# Changes to a minibinder against ribosomal protein uL10

The target was the large ribosomal subunit protein uL10 from Planctomycetota, possibly a single domain of it.

Target sequence: MSKALKKLIVEELVTDYRDKKNFVLVNFKGIDAQQTNVLKRDLSDKNINSRVVKNSLAAIAFEEIGISGLGKMLELPTVVATNEDDPVELAKTLKGYSEEISGFDIVGGCVDGELMSIEDIGTLASIPSREVVLTQIVFAINAPAVQLANVFNATANNLCQVLRAIKEKKSEV

Starting binder sequence: QREARKKIKLIRKIQKSLKELKELEKEIRELISQLARAMRRGRSREVSRLISKISSAMSKLASVAKTLITLVIKW

Predicted complex (target, then binder):
Amino acid sequence: MSKALKKLIVEELVTDYRDKKNFVLVNFKGIDAQQTNVLKRDLSDKNINSRVVKNSLAAIAFEEIGISGLGKMLELPTVVATNEDDPVELAKTLKGYSEEISGFDIVGGCVDGELMSIEDIGTLASIPSREVVLTQIVFAINAPAVQLANVFNATANNLCQVLRAIKEKKSEV
Amino acid sequence: QREARKKIKLIRKIQKSLKELKELEKEIRELISQLARAMRRGRSREVSRLISKISSAMSKLASVAKTLITLVIKW
Repeated sequence: MSKALKKLIVEELVTDYRDKKNFVLVNFKGIDAQQTNVLKRDLSDKNINSRVVKNSLAAIAFEEIGISGLGKMLELPTVVATNEDDPVELAKTLKGYSEEISGFDIVGGCVDGELMSIEDIGTLASIPSREVVLTQIVFAINAPAVQLANVFNATANNLCQVLRAIKEKKSEV
Repeated sequence: QREARKKIKLIRKIQKSLKELKELEKEIRELISQLARAMRRGRSREVSRLISKISSAMSKLASVAKTLITLVIKW
């Protein structure tokens, strides 16, 4: 590859990634072209841009945009996945594919300029959305309260029935 | 930079607290089922004991829920 072509590729990567904050690095091994096309389409449908990169050129580009050290994670044929501003959804989607597809392995990434290990990406992937967490909190409080109220209402209704029977018997004279 | 590490720590705290919340909710629902049975059988000492256990466990649930809401607000 010519020196001039390498420079143009680096400039393109810098232009494309300058405004992105969230990157996940994925190795592709043993995945055929048909699977790759399906995966890229699925990712694009979820607003995830994915691109196969030459590791040396991607490392240069990441240094130019200020993400020092991310290039050290680039050891095998690597796909760079990014989205607008949702690192949790990015991590969840890619973790899901890594669990379903042999040879699709997360190696690390970057969130808000901070390098993230495989373990850190896994942590991001594990949390439900903020709305789901809030819903789970409400459910956890409300379900026992409703159950308890039902227990006491059943008791109160039984007592009311006994009192009505007593009153009815007294008035029969 | 350290802000991203704070976010990871916060997310891990949320996950731990959420697991604890779910475990407490399950425990309380089991105690309430036992209470319903004790009330049907007229076991008044067991009813009193279970009400005390449920009250204590619900206070703990409320405390964990408050902590978790605080963590989610920071998120």

All structures and outcomes here were computed, and none was measured in an experiment.

## E3P+V72L

The first variant made two changes to the starting design. Binder E3, in helix 1, had no stable contact with the target. Binder V72, in helix 2, lay against target R130 and L134 and formed a backbone hydrogen bond to R130.

Predicted affinity increased, and this variant became the parent, the design on which further changes were made. P3 also found no lasting partner, while L72 kept the valine's contacts and reached target V133. Elsewhere, binder A4, R5 and L18 gained contacts with target V111, E114 and V133, respectively, while binder I14, Q15 and A65 lost theirs with target I127, T123 and I141. The longer leucine probably covered the nonpolar patch better, though neither change was tested alone.

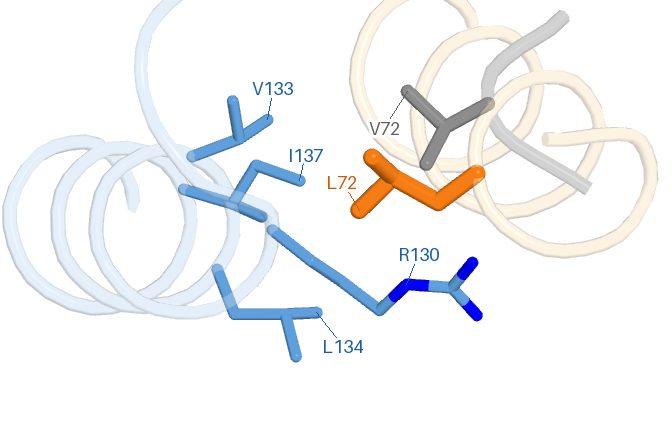
V72L beside target R130, V133, L134 and I137, with the old side chain in gray, the new one in orange and target residues in blue. These views use one predicted model apiece and draw its polar contacts as dashes; only those that persist from model to model count as bonds in the text.

## I69F

Binder I69, in helix 2, only grazed target I137. With phenylalanine there, predicted affinity stayed about the same, and the parent was kept.

The ring rested on target L134 and I137, but binder L72 stopped packing against target R130. The gain at one position may have been offset a helical turn away.

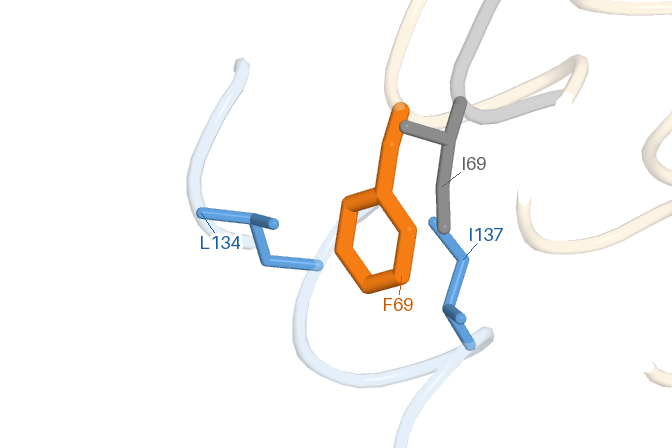
I69F with target L134 and I137.

## I32Y

Tyrosine replaced binder I32, a helix 1 residue seated against target P144, Q147 and L148. Predicted affinity decreased sharply, and the change was dropped.

Y32 kept those neighbors and added target V151. Around it the packing shifted: target P144 lost binder E25 and R29 and met binder M58 instead. The large ring and its polar hydroxyl probably fitted poorly in a site suited to a compact aliphatic side chain, even though they touched more of the target.

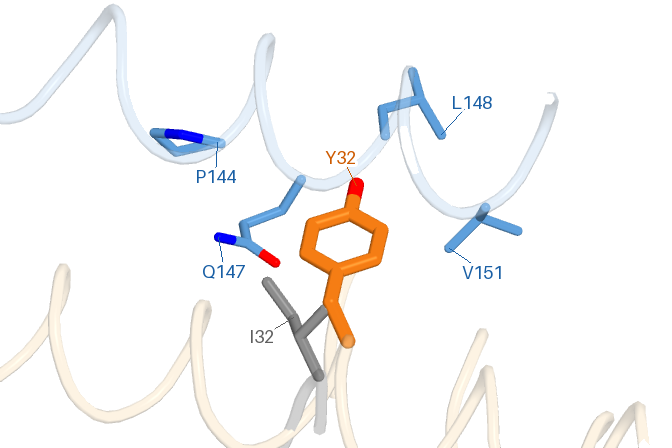
I32Y among target P144, Q147, L148 and V151.

## A36N+L61F

This variant altered both helices. Binder A36 had sat against target V151, and binder L61 against target I141.

A large decrease in predicted affinity followed, so the parent stood. The binder could not be placed reliably on the target, leaving no new contacts to interpret. A polar amide facing valine may have been unfavorable, or the rigid phenyl ring may have crowded the isoleucine, but the two effects could not be separated.

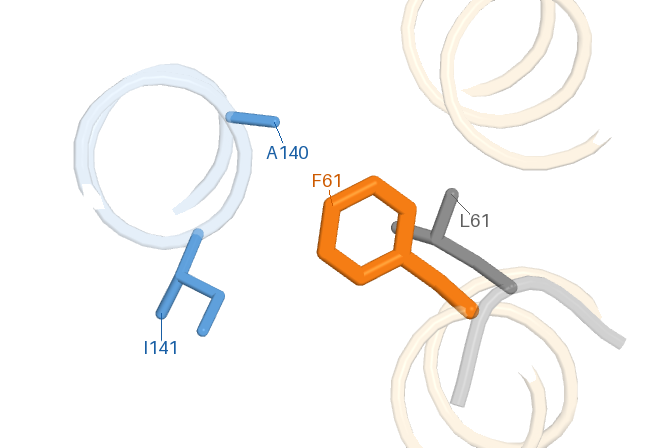
L61F near target A140 and I141.

## I28F

Binder I28, in helix 1, leaned on target P144. Changing it to phenylalanine decreased predicted affinity, and the variant was set aside.

F28 touched the same proline and gained no other partner, so the contacts did not explain the loss. One possibility was that the ring was too bulky for this spot.

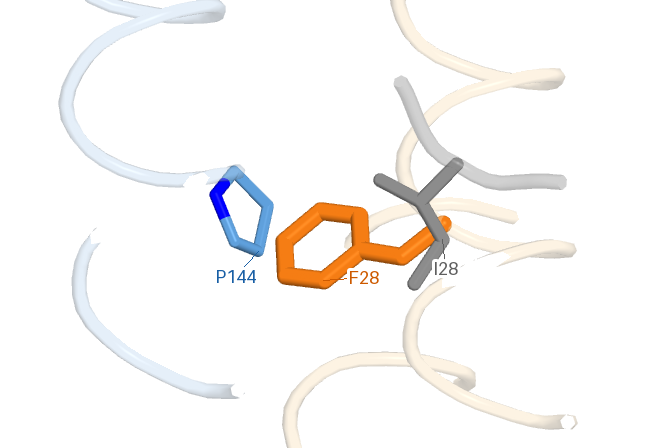
I28F next to target P144.

## I8K+A65E

Two nonpolar binder residues were given charges. I8, in helix 1, had nestled among target M116, D120, T123 and L124, while A65, in helix 2, had only brushed target I137 and I141.

Predicted affinity decreased steeply, and neither change was retained. No dependable bound arrangement emerged. Although target D120 offered lysine an opposite charge, M116 and L124 made that site substantially hydrophobic, and the glutamate would have faced isoleucines. Stripping water from a charged group is costly, so either change could have been responsible.

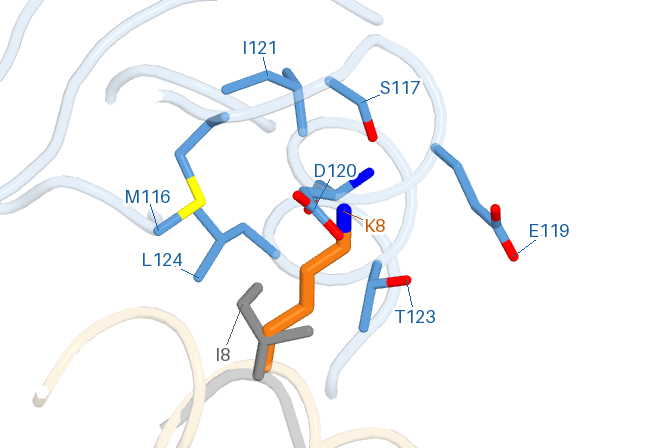
I8K, with the variant laid onto the parent's pose, among target residues including M116, D120, T123 and L124.

## Q15L

In the parent, binder Q15 in helix 1 formed a hydrogen bond to target S126. Leucine in its place increased predicted affinity, and this variant became the new parent.

L15 packed against target S126 and I127. Nearby, binder I14 regained target I127 and binder L18 regained target P128, although binder R5 lost its packing with target E114. As the only change, Q15L accounted for the increase. A continuous nonpolar surface around target I127 was probably worth more than a hydrogen bond for which water could compete.

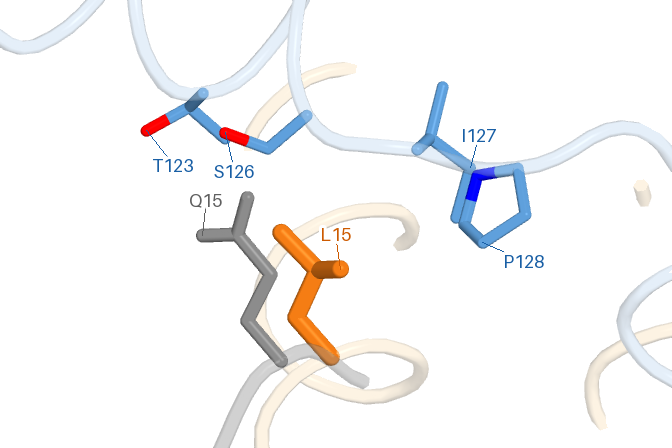
Q15L with target T123, S126, I127 and P128.

## A4E+I14T

Both changes fell in helix 1, where binder A4 contacted target V111 and E114, and binder I14 contacted target I127. The pair decreased predicted affinity and was discarded.

E4 had no persistent contact with the target, whereas T14 still met target I127. The glutamate may have been repelled by the acidic target residues D112 and E114. Threonine also offered less nonpolar surface than isoleucine, so the loss could have come from either position.

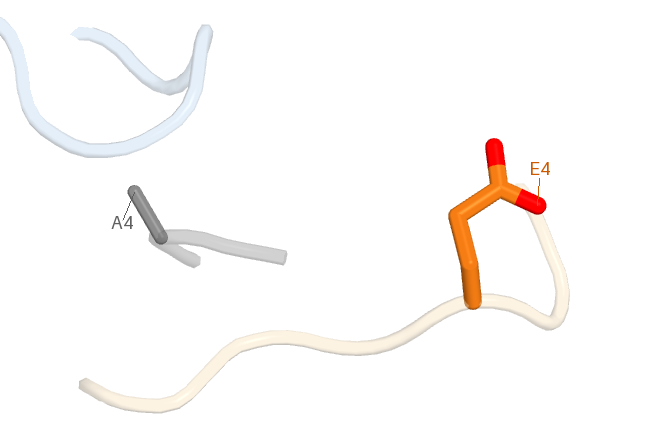
A4E, with the parent binder laid onto the variant's pose and no target residue near enough to draw.

## R2K

Binder R2, in the loop before helix 1, lay against target E114. Predicted affinity was essentially unchanged by a switch to lysine, and the parent remained.

K2 made only glancing contact with target E114, and binder L72 lost its backbone hydrogen bond to target R130. Keeping the positive charge may have sufficed, or this terminal position may have contributed little.

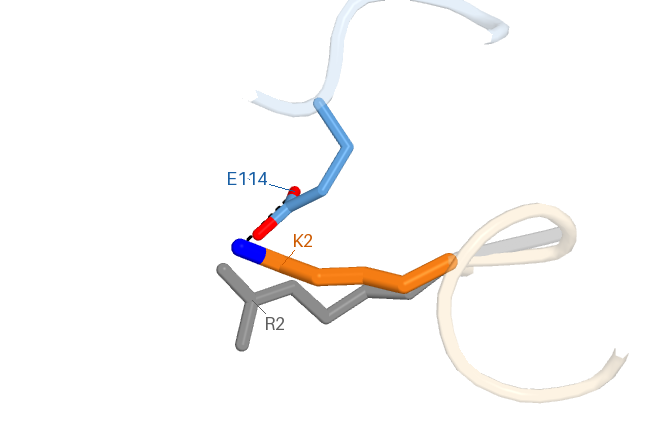
R2K beside target E114.

## A65T

Threonine replaced binder A65, which sat at the edge of contact with target I137 and I141. There was no appreciable change in predicted affinity, so alanine stayed.

T65 touched the same residues just as lightly. The position apparently had room for a slightly larger, uncharged side chain but drew no benefit from it. Whether it could also accept the earlier glutamate remained open.

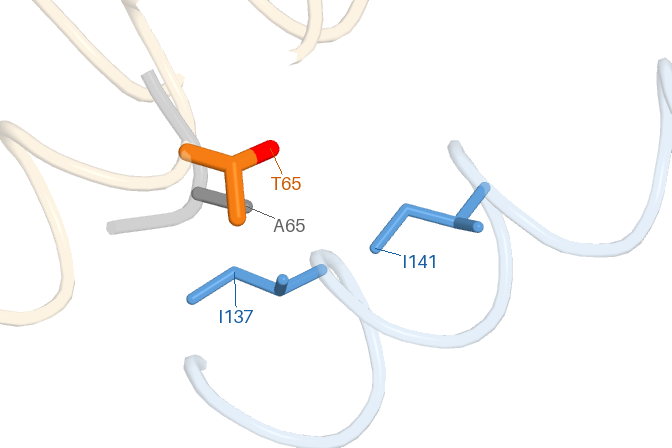
A65T facing target I137 and I141.

## E25M+I73T

Binder E25, in helix 1, rested on target A140 and P144, while binder I73, in helix 2, skimmed target R130. With methionine and threonine at these positions, predicted affinity held roughly level, and the parent was retained.

M25 lay against target F139 and A140, and T73 remained marginal. Binder I54 and M58 picked up target L148, but binder R29 and S33 lost their hydrogen bonds to target Q147, and R29 also left target P144. New hydrophobic packing may have balanced the lost interactions.

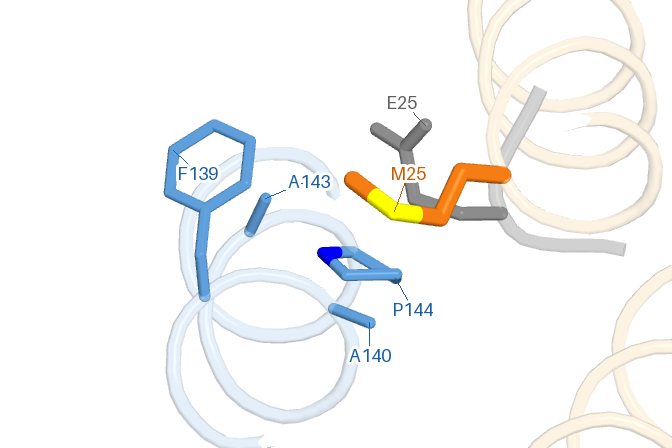
E25M with target F139, A140, A143 and P144.

## A4G+I11A

Two binder residues in helix 1 were made smaller. A4 had touched target V111 and E114, and I11 had touched target T123 and I127.

Predicted affinity increased, and both changes passed into the new parent. G4 lightly brushed target V111, D112, E114 and M116, while A11 kept target I127. Binder L15 now reached target T123, and binder W75 exchanged target S129 and R130 for V88. Removing bulk may have let the binder settle differently against the target, outweighing glycine's usual cost to a helix. The share of each change was unknown.

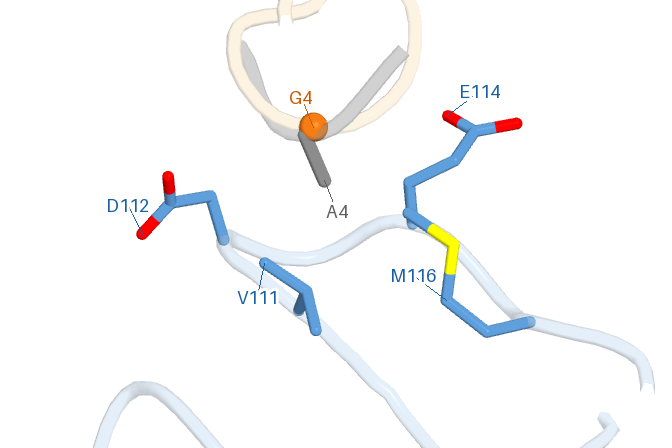
A4G near target V111, D112, E114 and M116.

## L35F

Binder L35, in helix 1, made only faint contact with target L148. Phenylalanine left predicted affinity about where it had been and was not adopted.

F35 packed against target L148, V151 and F152, but binder M39 lost its contact with F152. As with I69F, the ring seemed to gain contacts at a neighbor's expense.

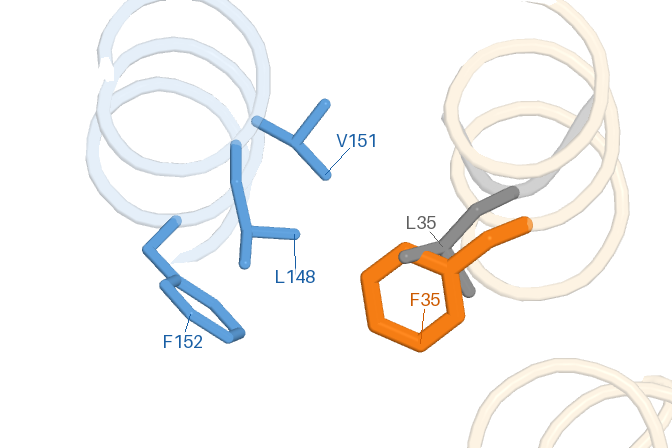
L35F with target L148, V151 and F152.

## I28E+A36G

In helix 1, glutamate replaced binder I28, which lay on target P144, and glycine replaced binder A36, which lay on target V151. Predicted affinity showed little change, and the parent was kept.

E28 still packed against the proline, while G36 scarcely reached the valine. The glutamate's flexible methylene groups may have supplied the contact while its charge stayed in water. Together with I28F, this suggested that position 28 was more sensitive to bulk than to polarity, although the paired changes could have masked each other.

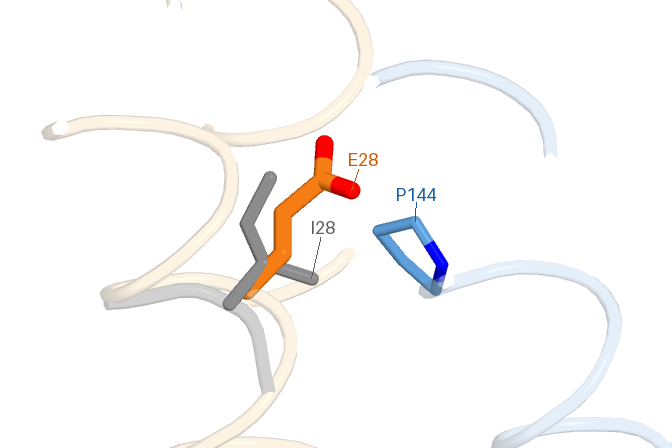
I28E next to target P144.

## R29K

Binder R29, in helix 1, lay along target P144 and Q147 and made a backbone hydrogen bond to Q147. The lysine variant had much the same predicted affinity and was not carried forward.

K29 preserved all of these interactions, and binder E25 additionally touched target F139. Lysine's long aliphatic stem probably stood in for arginine's, and a backbone hydrogen bond would not require either particular side chain.

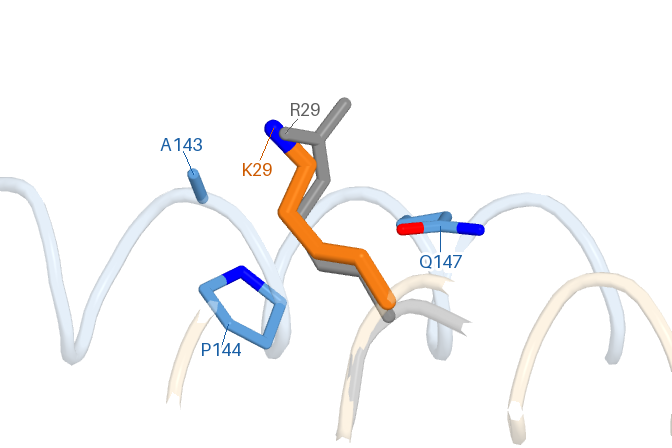
R29K with target A143, P144 and Q147.

## E3P+A4G+I11A+Q15L+V72L

The best design overall was the parent established by A4G+I11A, which also carried E3P+V72L and Q15L. Its predicted affinity had increased greatly over the start, and its interface was modelled with confidence.

Final binder sequence: QRPGRKKIKLARKILKSLKELKELEKEIRELISQLARAMRRGRSREVSRLISKISSAMSKLASVAKTLITLLIKW

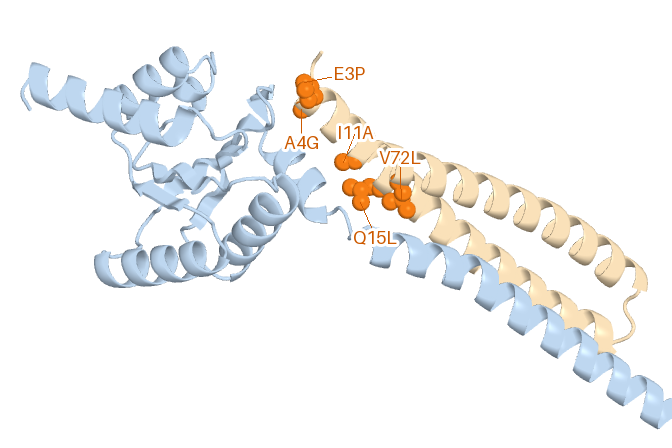
The whole final complex, with the target in pale blue, the binder in pale orange and side chains that differ from the start as orange spheres.

## What the predictions favored for this target

The predictions favored a long, mostly aliphatic binder face. At one end, binder I8 sat against target M116 and L124, and binder A11, I14, L15 and W75 gathered around target I127. Leucine was preferred to glutamine at position 15, and small residues at 4 and 11 were favored as a pair. In the middle, binder L18, L21, L61, L68 and L72 covered target V133, L134, I137, A140 and I141, with L72 having been introduced only alongside P3. At the far end, binder I28, I32, A36 and M39 followed the target helix from P144 to T155.

Polar contacts bordered this face in the final model. Binder R5 and R12 formed salt bridges with target E114 and D120, suggesting a role for positive charge there, and binder R29 and S33 hydrogen-bonded to target Q147.

The clearest things to avoid were aromatic rings at binder positions 28 and especially 32, opposite target P144. Rings at binder positions 35 and 69 added contacts without a predicted benefit. The pairs I8K+A65E, A36N+L61F and A4E+I14T were also disfavored, each placing charged or polar groups against nonpolar target surface, though glutamate at binder position 28 was tolerated alongside A36G. Overall, the predictions favored small or medium nonpolar side chains matched to the available space.